# Editing a minibinder against Phytoplasma thymidine kinase

Target sequence: MILDQEGFIEVICGPMFSGKTTELIKRIETLNSLKKNFLVFKPSIDNRYSLKSELVTHDLKTVPSLLVNKSSEILDFLKENENIEYLIIDEIQFFDKDIEKILNNLSYKCMKIIIAGLELDYRGEPFGSMPYLLSISDKVTKLKSFCFICGKKATRTQRIFANEKENDEEQPVILIGGNNYHESCCRKCHNF

Starting binder sequence: GPEREKIVKEFEESLKEVEKLWEEAKAKAKGTEEQKEIEKAVNGLIKMLRKSIYILKYGKLSDEMFVLIVEYAETIIRHILWLIVQFEKQ

Co-folded model of the target and the binder:
């Protein structure tokens, strides 16, 4: 009781290819080792698509997650699962606006909440409920992109290579990615 | 390995499914300026997804890099689906 009497909200944010899901998996592994009760959610954006409900781990194992179409379904799962202490949500930027009130209210009911998502959309504008959730969070973990070439933390962006040969499946073509189609790059790999 | 091959096959099927949904959405386009902007973004993201899958299939990737590219591809898929929904709302 004394050790866990308060809820909190942590936001893990950063651009695409920054390891946000990998960071969530680290948190989930810690919760498992501490024998905490948690649920993991991802958004189901379009019912016509057969989306996988799994998180991929570093060792290629998967962590089960629950797909929800609406933010309110989180509450339905909590009613069906007693004694949940932690709520883990990936891809938070795609949830409807009800997520703002739901997570805020849950944090006042001693729920410990760890969410991950993109800060900016493809236009470079604030993405979904991220501005609100950052504002009410107790902790922000801001990740940087990895270098698409070597996998170390990137400090630059560059056009690595662009190729319109869609029918040449045997040659890897590294697009300049993100919302501007630029790939992240470290200083070492940038000199290529 | 067989685990990586299974993941790659799943992404290949996801790409086909996403492409089908996108063609269906484009068939109903009204030609708005918002739809034109979204179309550019979706087409670019589909190219990034296809190339990510190619790298997962043929690349000599460490386990760490494989996982990071899988995460990237999953985010791309969700972003495309979200944009298709926005496109259809125009």
């Amino acid at each position: 009781m004394i050790l866990d009497q308060e809820g909190f909200i942590e936001v893990i944010c950063g651009p695409m290819f920054s390891g946000k899901t990998t960071e969530l998996i680290k948190r989930i592994e810690t919760l498992n080792s501490l024998k905490k009760n948690f649920l993991v959610f991802k958004p189901s954006i379009d019912n016509r698509y057969s989306l996988k409900s799994e998180l991929v781990t570093h060792d290629l194992k998967t962590v089960p997650s629950l797909l929800v179409n609406k933010s309110s379904e989180i509450l339905d799962f909590l009613k069906e699962n007693e004694n949940i202490e932690y709520l883990i949500i990936d891809e938070i930027q795609f949830f409807d606006k009800d997520i703002e009130k739901i997570l805020n209210n849950l944090s006042y009911k001693c729920m410990k909440i760890i969410i991950a998502g993109l800060e900016l959309d493809y236009r470079g504008e604030p993405f979904g409920s991220m501005p609100y959730l950052l504002s009410i969070s107790d902790k922000v973990t801001k990740l940087k992109s990895f270098c698409f070439i070597c996998g170390k933390k990137a400090t630059r962006t560059q056009r690595i290579f662009a190729n319109e040969k869609e029918n040449d499946e045997e040659q890897p073509v590294i697009l300049i990615g993100g919302n501007n189609y630029h790939e992240s790059c470290c200083r070492k790999c940038h000199n290529f | 390995g067989p685990e990586r091959e299974k993941i790659v096959k799943e992404f290949e099927e996801s790409l086909k499914e996403v492409e089908k949904l996108w063609e269906e959405a484009k068939a109903k386009a009204k030609g708005t300026e918002e739809q034109k902007e979204i179309e550019k973004a979706v087409n670019g993201l589909i190219k990034m997804l296809r190339k990510s899958i190619y790298i997962l299939k043929y690349g000599k990737l460490s386990d760490e890099m494989f996982v990071l590219i899988v995460e990237y591809a999953e985010t791309i898929i969700r972003h495309i689906l979200w944009l298709i929904v926005q496109f259809e709302k125009q």

The target was thymidine kinase from Phytoplasma, and the binder was a 90-residue design with three helices. Helix 3 made most of the contacts, lying against target Met16, Phe17 and Thr21 and reaching an aromatic patch of Phe94, Tyr122 and Phe127. Helix 1 met the target loop around Tyr49, while helix 2 lay near target Tyr122 and Tyr181.

All structures and binding effects described here came from computer prediction rather than laboratory experiments. Each round edited the template, meaning the best design up to that point.

## Round 1: E71H

E71H improved predicted affinity for the target. On binder helix 3, Glu71 had rested against target Gly19 and Thr21 and hydrogen-bonded to the backbone of Lys20 and Thr21. Histidine stayed against Thr21 but bonded to the backbone of target Val56 instead, while binder Arg78 gained a bond to the backbone of target Pro43.

Unlike a charged glutamate, histidine can donate a hydrogen bond, which may have suited this spot. The edit was carried forward.

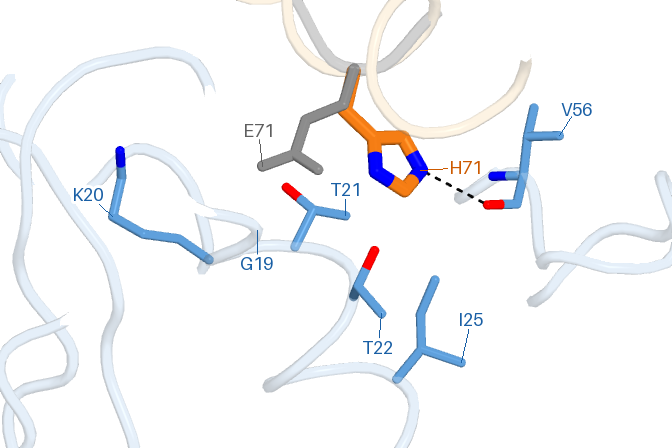
E71H near target Gly19, Lys20, Thr21 and Val56, with the old side chain gray, the new one orange and target residues blue. In every panel, a dashed line is a polar contact in that particular model; the text follows the consensus of the predictions, so the two can differ.

## Round 2: H79Y

Set against the template, the H79Y variant showed superior predicted binding. His79, on binder helix 3, already touched target Phe94, Tyr122 and Phe127. Tyrosine kept those partners, reached target Leu118 and hydrogen-bonded to the backbone of Tyr122. Its larger ring probably filled the hydrophobic patch better, with the hydroxyl offering a polar anchor. Tyr79 joined His71 in the template.

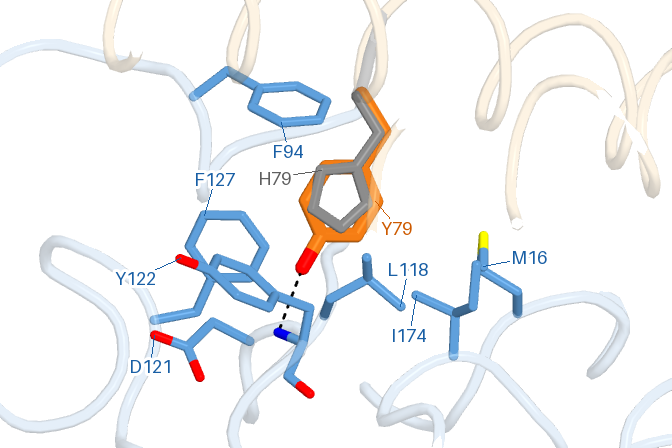
H79Y among target Phe94, Leu118, Tyr122 and Phe127.

## Round 3: E74R and L81K

Carrying E74R and L81K, the binder was predicted to attach less firmly. On helix 3, Leu81 had nestled against target Ile45, Tyr49 and Leu51, whereas lysine only grazed the first two. Binder Glu74 had lightly brushed target Lys42, Glu54 and Val56, and arginine bonded to the backbone of Glu54. The binder also moved on the target.

Putting a charge on a hydrophobic contact was a plausible cost, but neither edit was tested alone. Both were dropped.

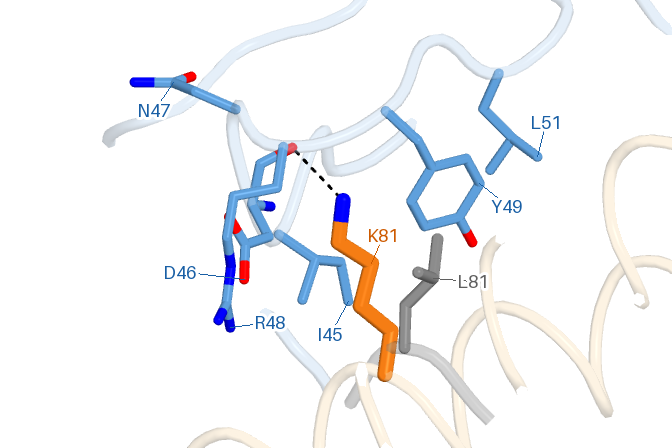
L81K beside target Ile45, Tyr49 and Leu51.

## Round 4: V8I and Y72E

The variant with V8I and Y72E kept roughly the same predicted affinity. Position 8, on binder helix 1, had no lasting target contact with either residue. On helix 3, Tyr72 had leaned on target Met16, Phe17 and Phe148. Glutamate retained only Phe17 but bonded to its backbone, perhaps offsetting the lost packing. The template stayed as it was.

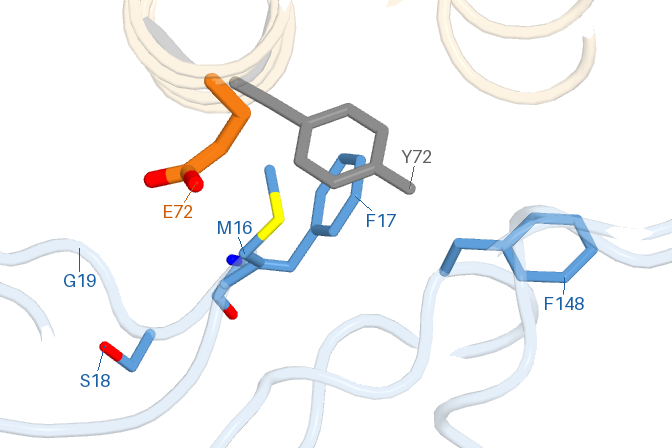
Y72E near target Met16, Phe17 and Phe148.

## Round 5: D63N

The edit here was D63N, and modelled binding held. Asp63, early in binder helix 3, only skimmed target His58, and asparagine made similarly faint contact with target His58 and Leu60. The negative charge seemed to matter little at this edge of the site, and the edit was not kept.

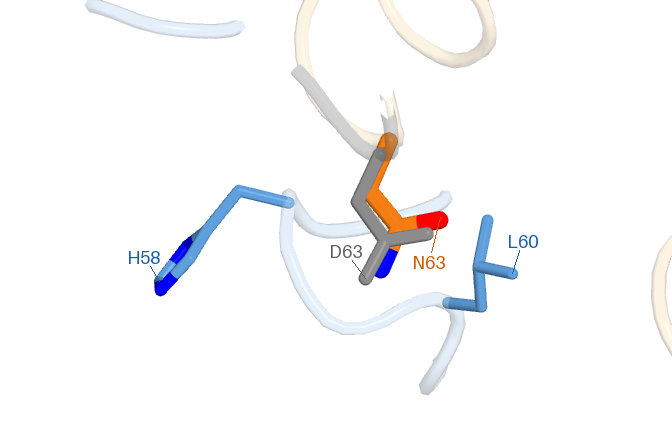
D63N beside target His58 and Leu60.

## Round 6: G59S and Q86E

G59S and Q86E together left predicted affinity about as it was. Neither position 59, in a binder loop, nor position 86, late in helix 3, engaged the target consistently before or after. Binder Met48 lost its contact with target Tyr181 at no evident cost. Neither edit was retained.

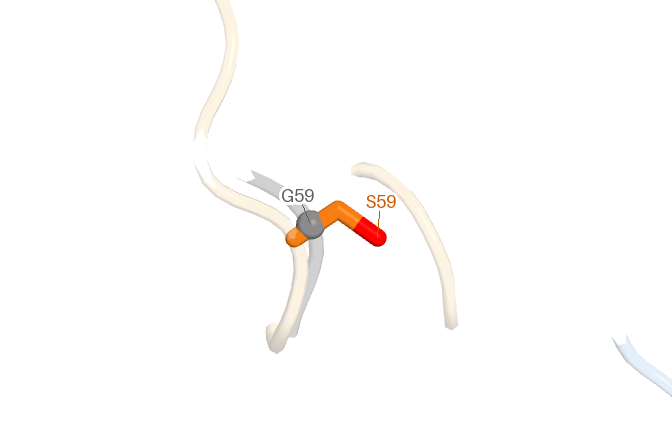
G59S, with no target residue close enough to be drawn.

## Round 7: Y72E

Compared with the template, Y72E alone gave essentially indistinguishable predicted binding. Glutamate again gave up target Met16 and Phe148 and bonded to the backbone of Phe17. Binder Met65, Leu68 and Ile69 lost contact with Phe17, while binder Met48 picked up both Met16 and Phe17. The tyrosine ring thus appeared dispensable, possibly because other contacts compensated. The template was unchanged.

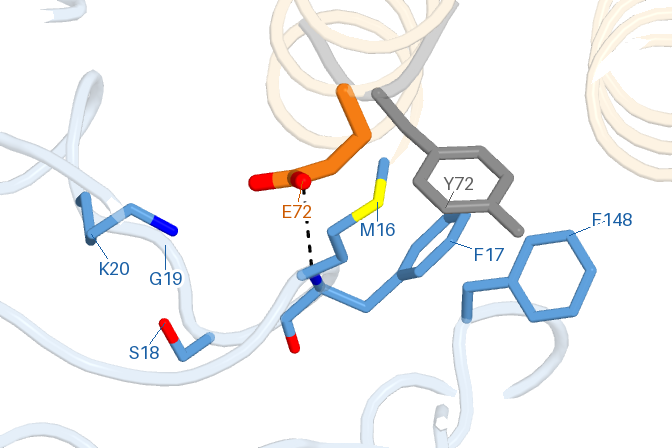
Y72E alongside target Met16, Phe17, Ser18 and Phe148.

## Round 8: V67Y and Y79D

With V67Y and Y79D, the binder was expected to attach far less firmly. In the template, these helix 3 positions had served separate patches: Val67 lay against target Val56, Thr57 and His58, and Tyr79 sat in the aromatic patch. The variant could not be placed reliably on the target, so its contacts were unknown.

Aspartate would put a short, charged group among hydrophobic residues, and tyrosine might crowd the space that valine occupied. Either or both could have been responsible, and both were discarded.

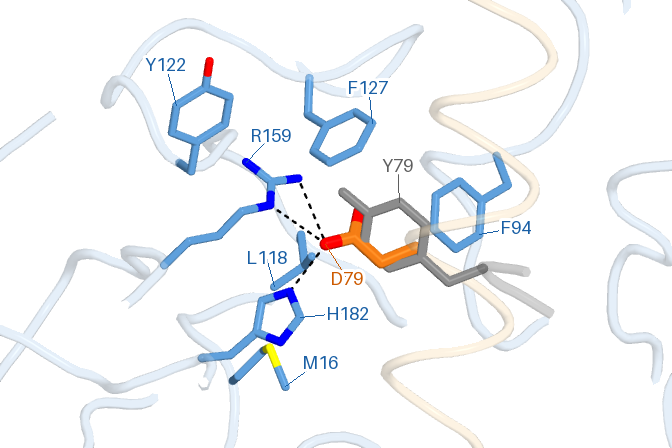
Y79D with target Phe94, Leu118, Tyr122 and Phe127.

## Round 9: H71V

The H71V variant lost predicted affinity. Valine still touched target Thr21, but its side chain could not hydrogen-bond to the backbone of target Val56, and binder Val67 also lost contact with that residue. Both glutamate and valine lacked this bond and ranked below histidine, suggesting that touching Thr21 was only part of the job. His71 stayed.

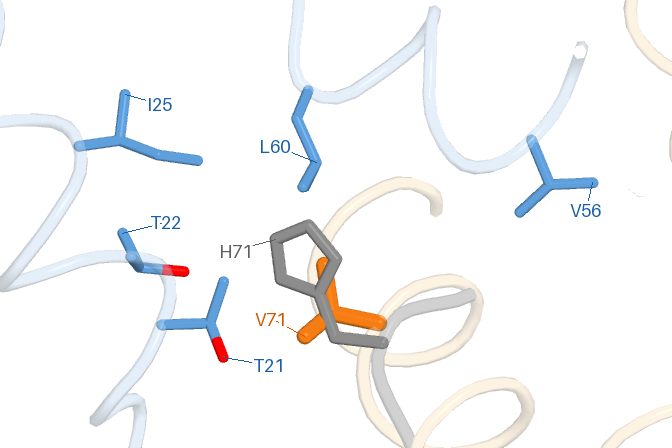
H71V near target Thr21, Ile25 and Val56.

## Round 10: G44I and S52A

This round paired G44I with S52A, and computed binding held steady. On binder helix 2, Gly44 had just brushed target Tyr181, as Ser52 had target Phe148. Neither replacement found a regular partner, so the added hydrophobic surface apparently went unused. The pair was set aside.

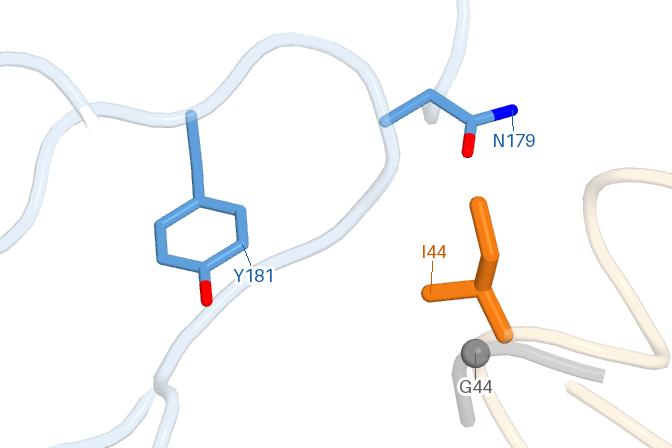
G44I near target Asn179 and Tyr181.

## Round 11: G44I

G44I by itself left predicted affinity essentially unchanged. This time isoleucine settled against target Ile174 and Tyr181. However, binder Met48 switched from Tyr181 to target Ile176, and binder Tyr79 lost its packing against target Tyr122. The larger side chain seemed to redistribute contacts without a net benefit, and the template kept glycine.

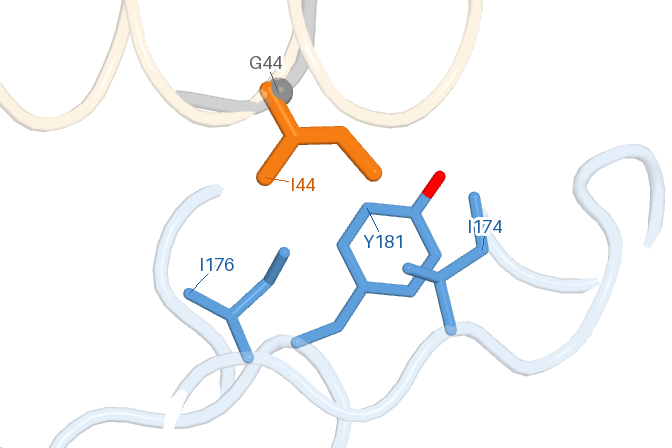
G44I with target Ile174, Ile176 and Tyr181.

## Round 12: E88V

Weighed against the template, the E88V variant was about equal in predicted binding. Glu88, at the end of binder helix 3, had formed a salt bridge with target Arg48, and valine offered nothing in its place. Ion pairs near the rim of an interface compete with water, which may explain why this one was expendable. The edit was not adopted.

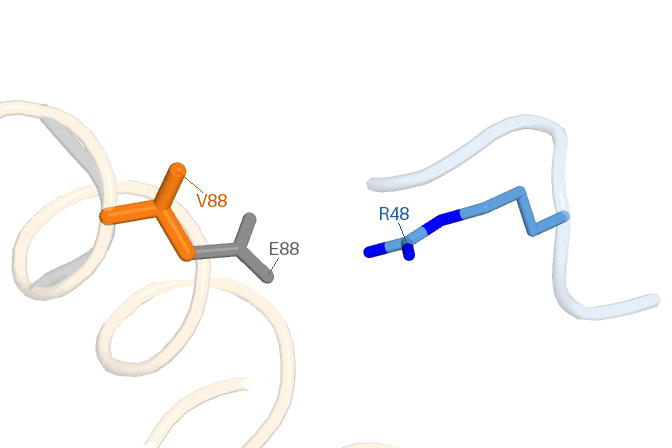
E88V beside target Arg48.

## Round 13: E34N

Carrying E34N, the binder was predicted to attach about as firmly as before. Neither residue at this helix 2 position held a persistent contact with the target. Nearby, binder Glu37 gained contacts with target Tyr122 and Arg123, but these brought no clear advantage. Glu34 remained.

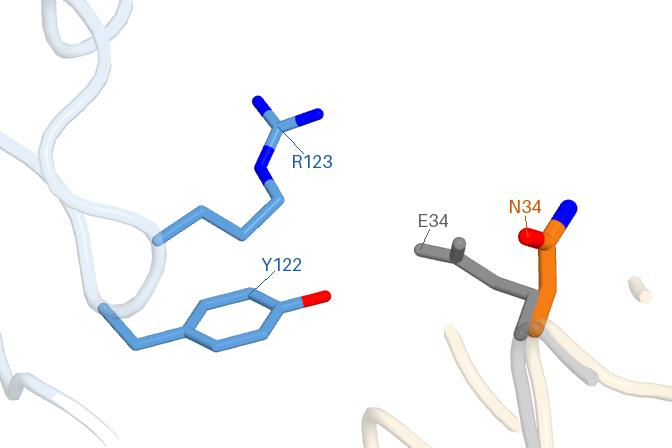
E34N near target Tyr122 and Arg123.

## Round 14: S14T and G44E

The variant with S14T and G44E roughly maintained its modelled affinity. On binder helix 1, threonine preserved serine's hydroxyl group, along with its hydrogen bond and packing with target Tyr49. On helix 2, glutamate lost glycine's faint contact with target Tyr181. A conservative swap and a peripheral one plausibly changed little, and neither was carried forward.

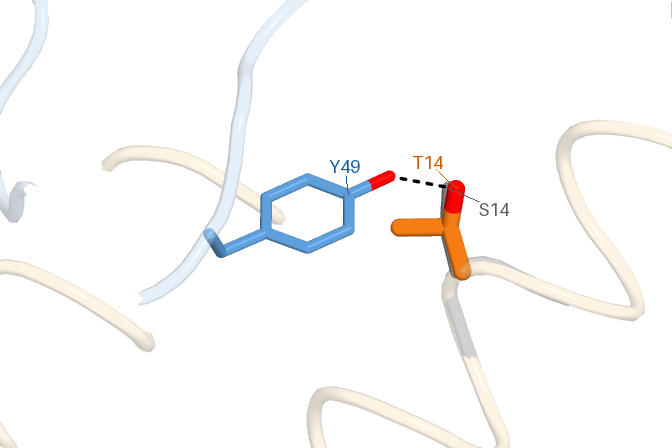
S14T beside target Tyr49.

## Round 15: D63N and Y72G

Here D63N was combined with Y72G, and predicted binding improved. Binder Asn63 again only skimmed target His58 and Leu60. Gly72 gave up tyrosine's packing with target Met16, Phe17 and Phe148, leaving a slight touch on Phe17. Binder Ile76 now reached Phe17, while binder Met65 and Ile69 let go of it.

Because D63N alone had been neutral, the gain pointed to Y72G or to the combination. Removing the side chain may have let Phe17 settle against Ile76 in a way that neither tyrosine nor glutamate allowed, although glycine usually costs some helix stability. Both edits entered the template.

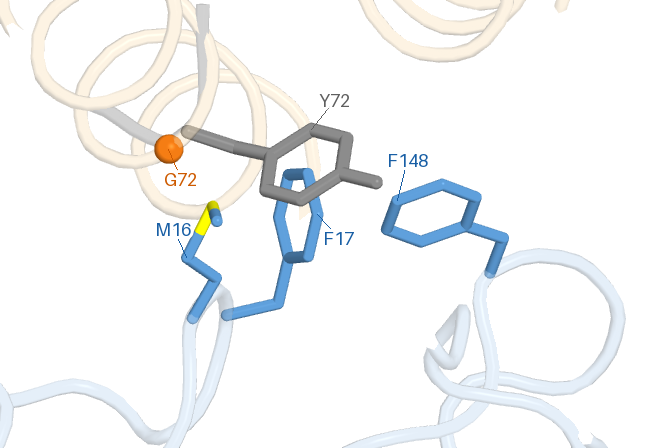
Y72G with target Met16, Phe17 and Phe148.

## Round 16: L45F

L45F left expected affinity close to that of the new template. Leu45, on binder helix 2, had scarcely reached target Met16. Phenylalanine pressed against target Met16 and Tyr122, and the binder changed its seating. That adjustment may have cancelled any benefit from the extra packing, and the edit was not kept.

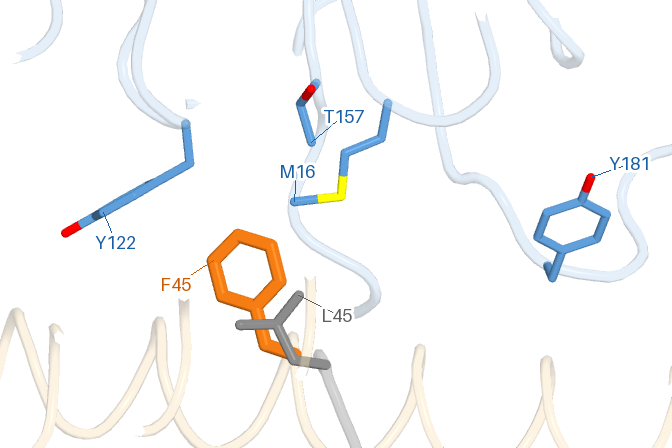
L45F among target Met16, Tyr122 and Tyr181.

## Round 17: L21Q

Set beside the template, the L21Q variant was much the same in predicted binding. Leu21, on binder helix 1, had rested on target Arg48. Glutamine instead lay against target Tyr49 and hydrogen-bonded to it, while binder Ser14 lost its packing there. This looked like an even trade, and Leu21 stayed.

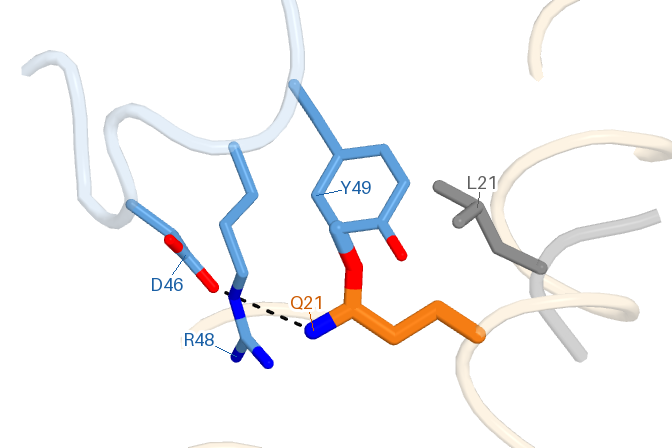
L21Q near target Asp46, Arg48 and Tyr49.

## Round 18: K47H

With K47H, the binder was expected to attach with about equal firmness. Neither lysine nor histidine at this helix 2 position made sustained contact with the target, which probably explained the lack of effect. The template kept lysine.

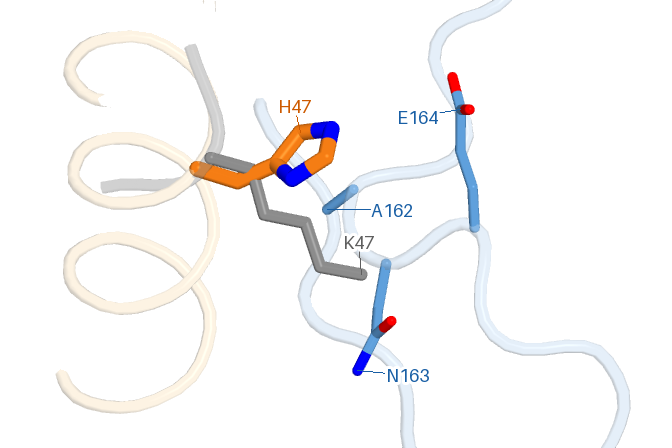
K47H with target Ala162, Asn163 and Glu164.

## The final design: D63N, E71H, Y72G and H79Y

The best design overall was the variant from round 15. It ranked far above the start in predicted binding, and its interface was modelled with confidence. All four retained edits lay on helix 3.

Final binder sequence: GPEREKIVKEFEESLKEVEKLWEEAKAKAKGTEEQKEIEKAVNGLIKMLRKSIYILKYGKLSNEMFVLIVHGAETIIRYILWLIVQFEKQ

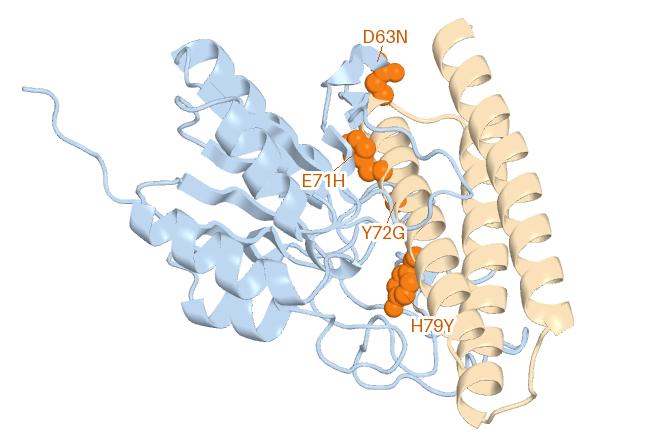
The whole final complex, with the target pale blue, the binder pale orange and side chains that differ from the start as orange spheres.

## What this target wants from a binder

The predictions favored an interface carried by helix 3, with side chains that combined packing and a hydrogen bond to the target backbone. At binder position 79, that meant tyrosine among target Phe94, Leu118, Tyr122 and Phe127. At position 71, it meant histidine between target Thr21 and Val56. Beside target Phe17, they favored leaving room, with glycine at binder position 72, though this was tested only alongside Asn63.

Hydrophobic binder residues surrounded these positions: Val67 by target Val56, Ile76 by Met16 and Phe17, Leu81 by Ile45, Tyr49 and Leu51, and Trp82 by Phe94 and Phe127. Binder Glu74 paired with target Lys42, and binder Thr75 and Arg78 supplied hydrogen bonds. None of these was edited alone, so their importance remained an inference.

The changes to avoid, according to the predictions, were valine or a return to glutamate at position 71, E74R with L81K, and above all V67Y with Y79D. Both pairs put a charge where a side chain had met a hydrophobic patch, although neither isolated that as the cause. The edits tried on helices 1 and 2 and at the far end of helix 3 made little predicted difference, even when they added contacts.